The target was glutathione S-transferase from Bacillariophyta.

Target sequence: MTPLPKIKLTYFDIEGVAEAVRLALVLSNTPFEDDRVGFGDWGEMKPKTPYGCLPIMSVDDGPLRTQSMAMLRWVGSSCSETLYPRDKIFDIEEAIGLMEDLNKSWYPAFAIGMRPQNYGRPEGFGQTEEGKKIIKEMRETWFQNELPRFLTYIENKLEGNQWLAGGETPTIADCVAVPILRNFSRGHVDHVPATALDSHPKVVDYIKRFCAQPQLKGRYNNGIH

Starting nanobody, numbered sequentially along the chain: QVQLQESGGGLVQAGGSLRLSCAASGSYGTPDYYGWYRQAPGKQRELVAHSIFGGSPKYADSVKGRFTISRDNAKNTVYLQMNSLKPEDTAVYYCNAFFFLDPRRADNYWGQGTQVTVSS

The two are predicted to dock like this:
Amino acid sequence: MTPLPKIKLTYFDIEGVAEAVRLALVLSNTPFEDDRVGFGDWGEMKPKTPYGCLPIMSVDDGPLRTQSMAMLRWVGSSCSETLYPRDKIFDIEEAIGLMEDLNKSWYPAFAIGMRPQNYGRPEGFGQTEEGKKIIKEMRETWFQNELPRFLTYIENKLEGNQWLAGGETPTIADCVAVPILRNFSRGHVDHVPATALDSHPKVVDYIKRFCAQPQLKGRYNNGIH
Amino acid sequence: QVQLQESGGGLVQAGGSLRLSCAASGSYGTPDYYGWYRQAPGKQRELVAHSIFGGSPKYADSVKGRFTISRDNAKNTVYLQMNSLKPEDTAVYYCNAFFFLDPRRADNYWGQGTQVTVSS
């Protein structure tokens, strides 16, 4: 029998890319130090990180590890028999890839107003009337045309299954998917209504089912939000 | 480079009010996070209030109900409305901005500070 690893996960006090890793640790009943760095403290922390980035993770006071998806896969395989089993790797990685495709598809519409120069637009674009109209149109077009397509693919994976990779319990695929999907039900992004998922009740029920896992009680308040 | 400039500090009687402003210039987009920090002589810098994209404002216990953070993203400006001021609120107030939605630009920016002095 192997002793439980000593795990310290360091990230900002937001969900972000660390949330999937936190969920995997919580669902596997793996104790860890959830080290939350204040945004104002990042300047002192940044030079202590291998690549000037968060998240970082240490195991048994070992070297600082990077890359949230590497952490997630390590936790799933090393801390649980059910989160990343060998016989489900194809289904798990396919579902993760679908969620990454969703994020990549969405990000230009999400970020162009906040980061216009990354998308070939001038500084201040998001504050102009033309910029505001373009942002609105991009988000509404994506929400009406692309989000339903991705949600249909997700519902197809849930056909006859409680979880994205099938089986009786969640996997790391669900740890990736639920935080991403919840962003479309929180109402915090302009032109994306809190009801964005309501046309796909199997997805809504899936998110609620995941948030109802005993280890996650109280984490997301009323589940989907 | 993003530069932050605080304004609105000064001398005020206890019980009075001040409104601090922090304007970002040289903008590379809207900050995802604004924080107001303060540092009194001989003390460590402390968070007073923050405004974060996708979340509710948060306040230090010592200022809850008296201070309000708000932002105007069109002007790249964050505000701190300070009411019912007390002598213990005397400090240099610093504005902080952070960009976390673009990992390539995840970094802090700090203002030079503005002095607030509350006389009894």

All structures and effects described here were computed, and none was confirmed by experiment.

## Variant 1

The binder received isoleucine in place of Gly29, serine in place of Phe53, valine in place of Leu101 and glutamate in place of Asp102. Predicted affinity was lower than for the starting design, which remained the baseline. Ile29 settled against the target's Arg115, but the other mutated positions lost their hold. Phe53 had rested on target Phe110 and His188, Leu101 on Phe110 and Met114, and Asp102 on Arg115. Shorter side chains at 53 and 101 may have left hydrophobic surface uncovered.

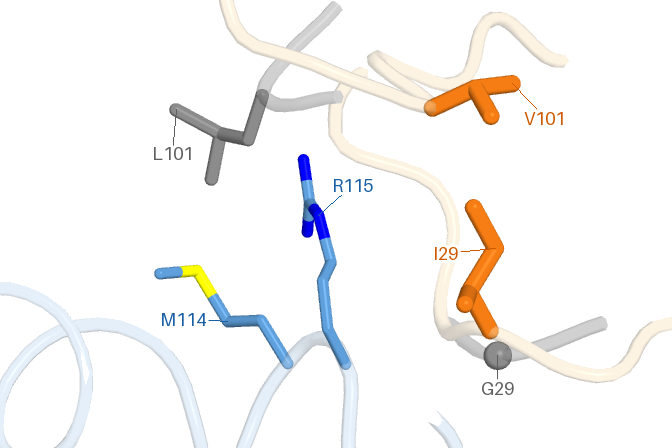
Valine in place of Leu101 and isoleucine in place of Gly29 near target Met114 and Arg115, with old side chains gray, new ones orange and target residues blue. In every panel, a dashed line is a polar contact in that particular model; a bond that most other predictions lack is treated as absent in the text.

## Variant 2

Aspartate went in place of Ser27, phenylalanine in place of Tyr33, arginine in place of Lys58 and leucine in place of Phe99. The modelled interaction got weaker, so the baseline stood. Ser27 had hydrogen-bonded through its backbone to target Glu123. Asp27 bonded to Gln117 instead, but brought a negative charge near that glutamate. Repulsion, along with lost packing on target Phe110 and Met114, may have outweighed a new salt bridge from Arg58 to target Asp13.

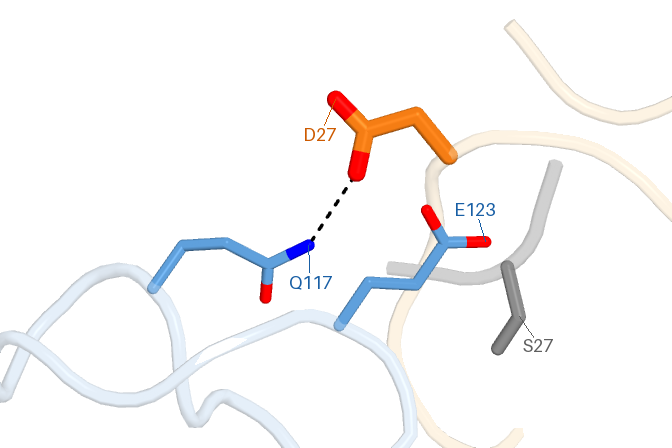
Aspartate in place of Ser27, with target Gln117 and Glu123.

## Variant 3

Threonine in place of Leu101, in CDR3, was predicted to be beneficial and became the baseline. Leucine's packing on target Phe110 and Met114 disappeared, as did its backbone bond to Tyr107, and threonine only grazed Arg115 and Asn118. Nearby, however, the binder's Phe100 gained packing on target Phe12 and a backbone hydrogen bond to Arg115, while Pro103 gained one to Tyr11. The loop may have seated better, although those same contacts had not rescued variant 2.

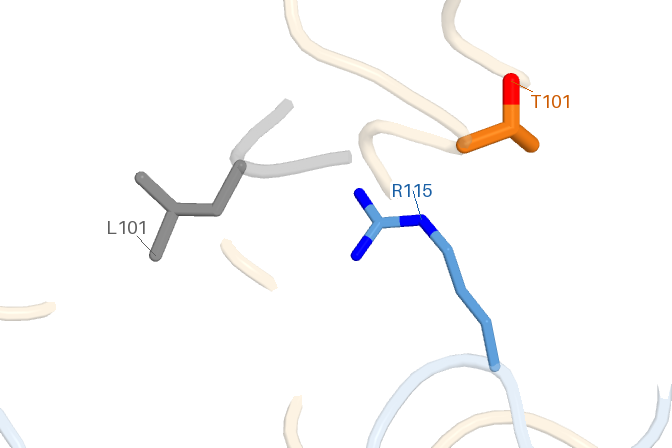
Threonine in place of Leu101, beside target Arg115.

## Variant 4

Asparagine in place of Asp32, in CDR1, was predicted to impair binding and was dropped. The aspartate had only brushed target Met114, whereas asparagine hydrogen-bonded to Arg115. Meanwhile, the binder's Phe100 came away from target Phe39. That lost packing, or the removal of a negative charge near an arginine, could have cost more than the new bond supplied.

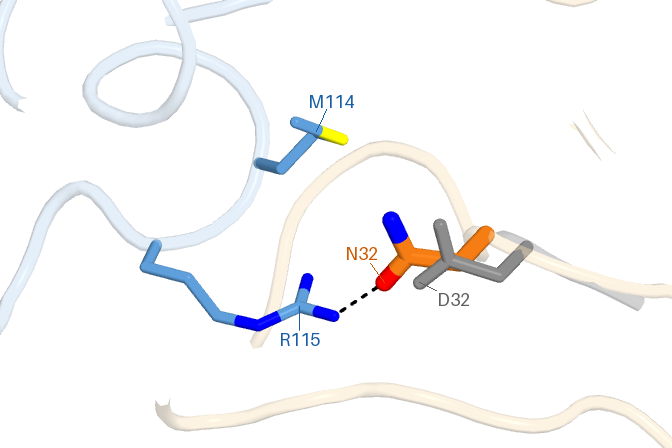
Asparagine in place of Asp32, with target Met114 and Arg115.

## Variant 5

This variant combined phenylalanine in place of Tyr28, aspartate in place of Gly54, lysine in place of Asp102 and threonine in place of Pro103. The set was predicted to be deleterious and was not kept. Pro103 had packed on target Tyr107 and bonded through its backbone to Tyr11, and threonine did neither. The other new side chains made little or no contact. The binder also shifted, pulling Ile52 off target Phe39 and Phe100 off Ile14. Losing proline's rigidity may have contributed, but it was not tested alone.

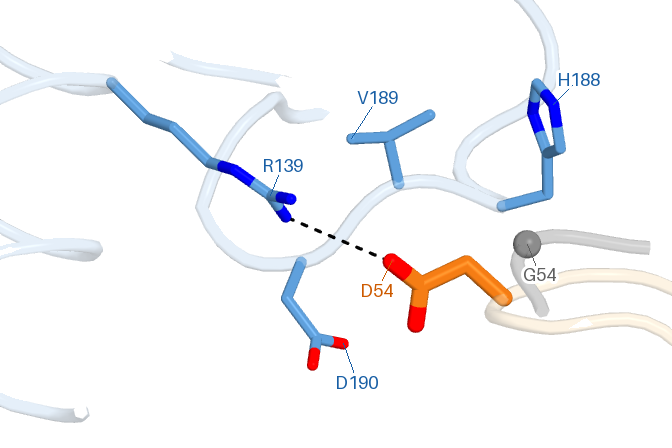
Aspartate in place of Gly54, with target Arg139, His188, Val189 and Asp190.

## Variant 6

With lysine in place of Gly26, threonine in place of Tyr28, isoleucine in place of Asn96 and tryptophan in place of Thr101, predicted affinity was about the same. The baseline was retained. Trp101 leaned on target Arg115, and the binder's Thr30 gained contacts with Met114 and Arg115. Against that, position 26 lost its backbone bond to target Glu123, and Asn108 its bond to target Gly40. Gains and losses plausibly cancelled, and a bulky residue at 101 appeared tolerable in this company.

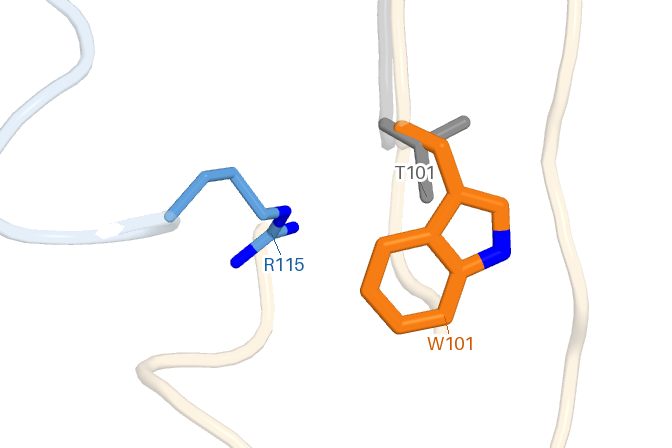
Tryptophan in place of Thr101, beside target Arg115.

## Variant 7

The mutations were serine in place of Gly29, histidine in place of Phe98, alanine in place of Asp102 and methionine in place of Pro103. Predicted affinity was far lower, and the variant was discarded. It could not be placed reliably on the target, so only the old contacts offered clues. Phe98 had nestled against target Phe12, Phe39 and Trp42, an aromatic cluster that probably suits the smaller, more polar histidine poorly. Replacing Pro103 may also have unsettled CDR3.

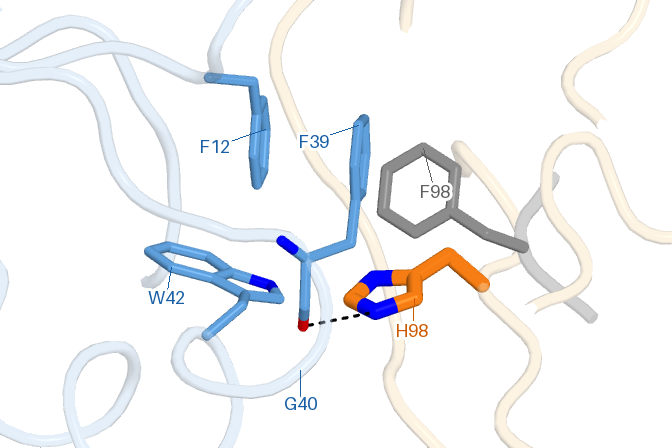
Histidine in place of Phe98, with target Phe12, Phe39, Gly40 and Trp42.

## Variant 8

Phenylalanine was put in place of Tyr33, leucine in place of Phe100, glutamate in place of Asp102 and phenylalanine in place of Arg105. The modelled interaction got much weaker, leaving the baseline unchanged. Phe100 had spanned target Phe12, Ile14 and Phe39, but leucine packed only on Phe12. Phe33 added packing on target Ile14 and Phe105 on Gly52, while Glu102 found no lasting partner. The missing ring at 100 was a plausible cause, though not an isolated one.

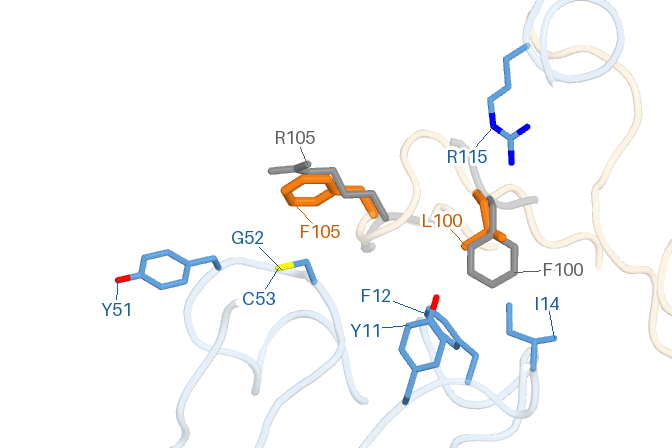
Leucine in place of Phe100 and phenylalanine in place of Arg105, among target Phe12, Ile14, Gly52, Cys53 and Arg115.

## Variant 9

Serine in place of Tyr28, tyrosine in place of Phe53, asparagine in place of Asp102 and serine in place of Arg104 were together predicted to improve binding. All were carried forward. Ser104 gave up arginine's packing on target Cys53 but kept the backbone pairing with Leu54, and its short hydroxyl side chain added a bond to that backbone. The ring at 53 moved from target Val189 to Met114, and the binder's Thr30 gained backbone bonds to Met114 and Arg115. Ser28 and Asn102 had little or no contact. The gain could not be assigned to any one mutation.

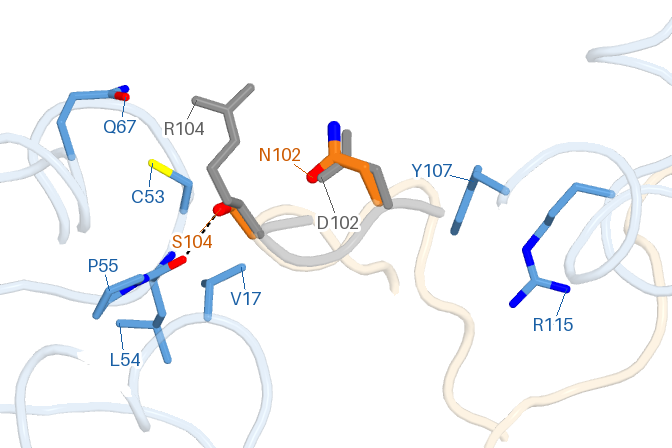
Serine in place of Arg104 and asparagine in place of Asp102, with target Cys53, Leu54, Tyr107 and Arg115.

## Variant 10

Arginine in place of Gly55, in CDR2, was predicted to be neutral and was not adopted. Glycine had made no lasting contact, and arginine merely skimmed target Asp13 and Ile14. Although the acidic Asp13 was near, no salt bridge formed, which probably explained the lack of effect.

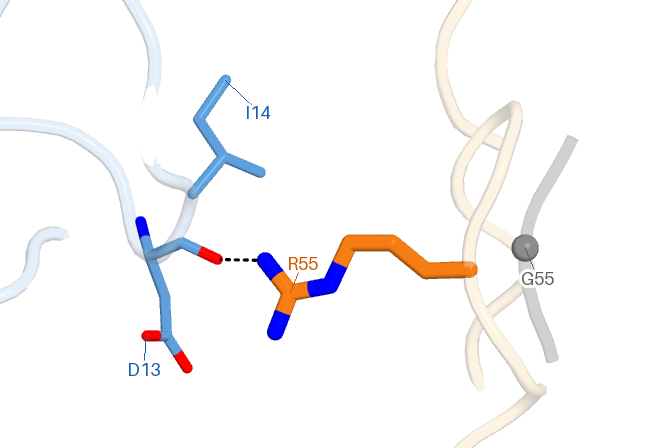
Arginine in place of Gly55, near target Asp13 and Ile14.

## Variant 11

Arginine in place of Gly55 returned, joined by glycine in place of Ser28, serine in place of Gly29 and glycine in place of Ala106. Predicted affinity was higher, and this became the baseline. Ser29 turned a glancing contact into a hydrogen bond with the backbone of target Met114, although the binder's Thr30 lost its bond to Arg115. Gly106 kept alanine's backbone bonds to target Trp42 and Lys46, and Gly28 and Arg55 stayed peripheral. Since Arg55 alone had been neutral, the serine's bond or the glycines' flexibility seemed likelier explanations.

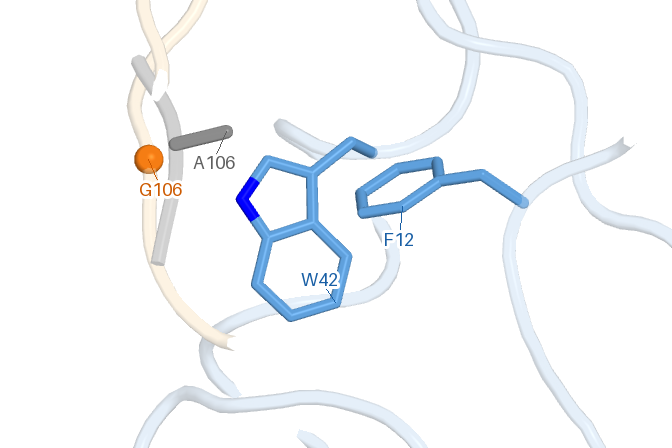
Glycine in place of Ala106, with target Phe12 and Trp42.

## Variant 12

The binder took asparagine in place of Gly28, proline in place of Tyr33, asparagine in place of Tyr53 and leucine in place of Phe98. This was predicted to be strongly deleterious and was set aside. No dependable binding position emerged. In the baseline, Tyr33 had covered target Phe39, Tyr53 had covered Phe110 and Met114, and Phe98 had occupied the aromatic cluster. Removing these rings together probably stripped away much of the hydrophobic interface, and proline may have distorted CDR1.

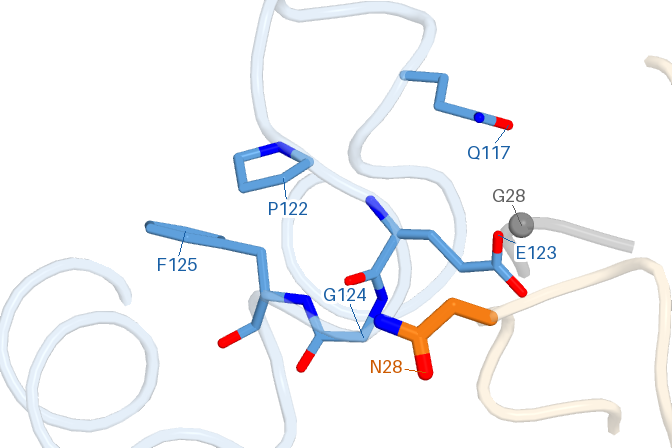
Asparagine in place of Gly28, overlaid on the earlier pose near target Gln117, Pro122 and Glu123.

## Variant 13

Tyrosine in place of Gly26, tryptophan in place of Ser29, valine in place of Thr30 and isoleucine in place of Arg55 made the modelled interaction weaker. The baseline was kept. Trp29 lay against target Arg115 but lost serine's bond to Met114. Val30 preserved the packing and backbone pairing with Met114 but, lacking a hydroxyl, lost the bond to target Gln127. Tyr26 found no partner, and Ile55 rested on target Ile14. The added contacts apparently did not repay the lost hydroxyl bonds.

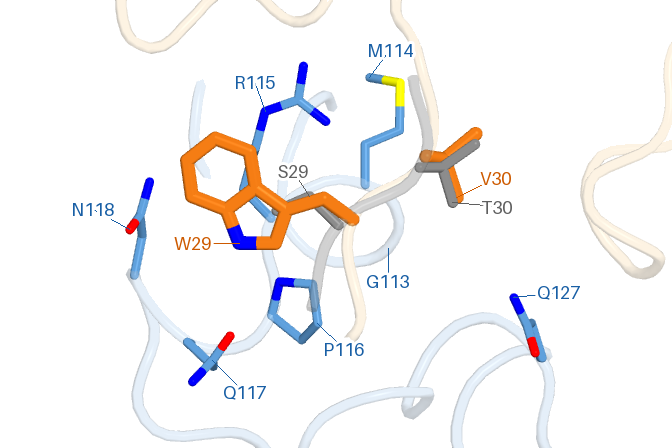
Valine in place of Thr30 and tryptophan in place of Ser29, with target Met114, Arg115 and Gln127.

## Variant 14

Alanine went in place of Ile52, arginine in place of Pro103, threonine in place of Ser104 and lysine in place of Asp107. The combination was predicted to impair binding severely and was rejected. Ala52 no longer reached target Ile14 and Phe39. The charge reversal at 107 removed the salt bridge to target Lys46, and the binder's Arg105 now sat near that like charge. Arg103 retained proline's contacts and Thr104 the backbone pairing with target Leu54, so positions 52 and 107 were the stronger suspects.

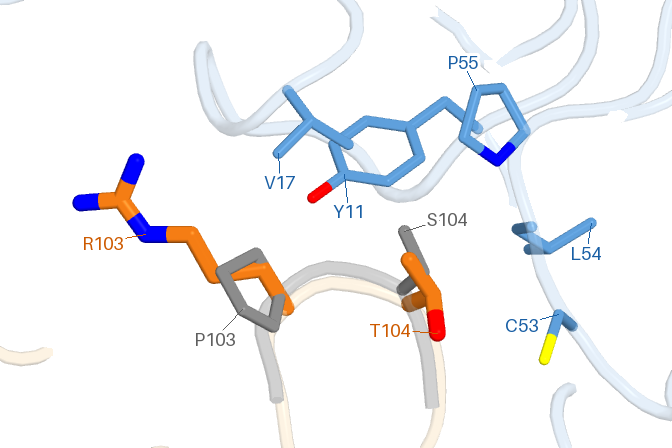
Threonine in place of Ser104 and arginine in place of Pro103, with target Tyr11, Val17, Cys53 and Leu54.

## Variant 15

Methionine in place of Tyr33 gave lower predicted affinity and was not kept. Both side chains packed on target Phe39, so the contacts did not explain the difference. A rigid, flat ring may fit there better than a flexible chain.

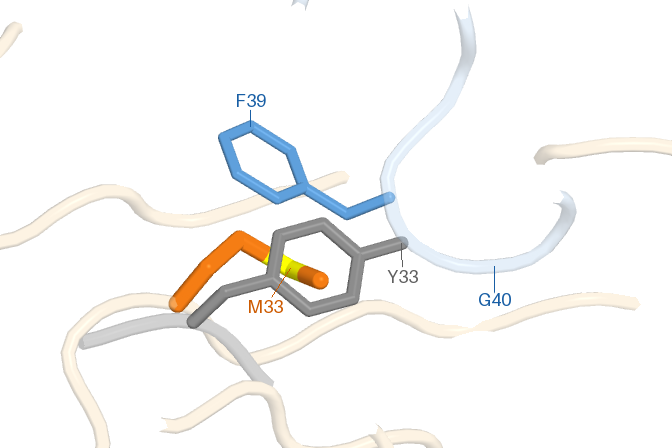
Methionine in place of Tyr33, with target Phe39 and Gly40.

## The resulting design

Variant 11 was the best overall, with a confidently modelled interface and far higher predicted affinity than the start. It carried Gly28, Ser29, Tyr53, Arg55, Thr101, Asn102, Ser104 and Gly106.

Final sequence: QVQLQESGGGLVQAGGSLRLSCAASGSGSTPDYYGWYRQAPGKQRELVAHSIYGRSPKYADSVKGRFTISRDNAKNTVYLQMNSLKPEDTAVYYCNAFFFTNPSRGDNYWGQGTQVTVSS

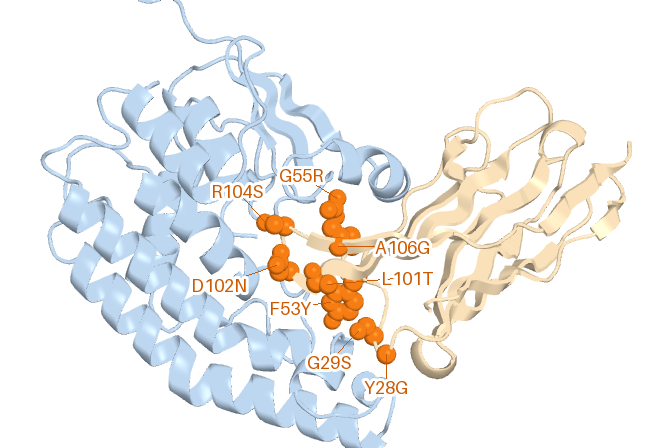
The final complex, with the target pale blue, the binder pale orange and side chains that differ from the start as orange spheres.

## What the predictions favored

The predictions favored a hydrophobic core over target Phe12, Ile14, Phe39 and Trp42, supplied by the binder's Tyr33, Ile52, Phe98 and Phe100. Another ring, Tyr53, covered target Phe110 and Met114, and framework Trp110 rested on target Gly40.

Around this core, they favored small hydroxyl side chains: Ser29 for the backbone of target Met114, Thr30 for Gln127, and Ser104 for the backbone of Leu54. Acidic residues at binder positions 32 and 107 paired with target Arg115 and Lys46. Threonine was preferred to leucine at 101, apparently for its effect on the surrounding loop.

The changes to avoid were shrinking the core side chains, removing those acidic charges and placing a carboxylate near target Glu123. Most of this evidence came from combined mutations, with the preferences at 32, 33 and 101 supported most directly.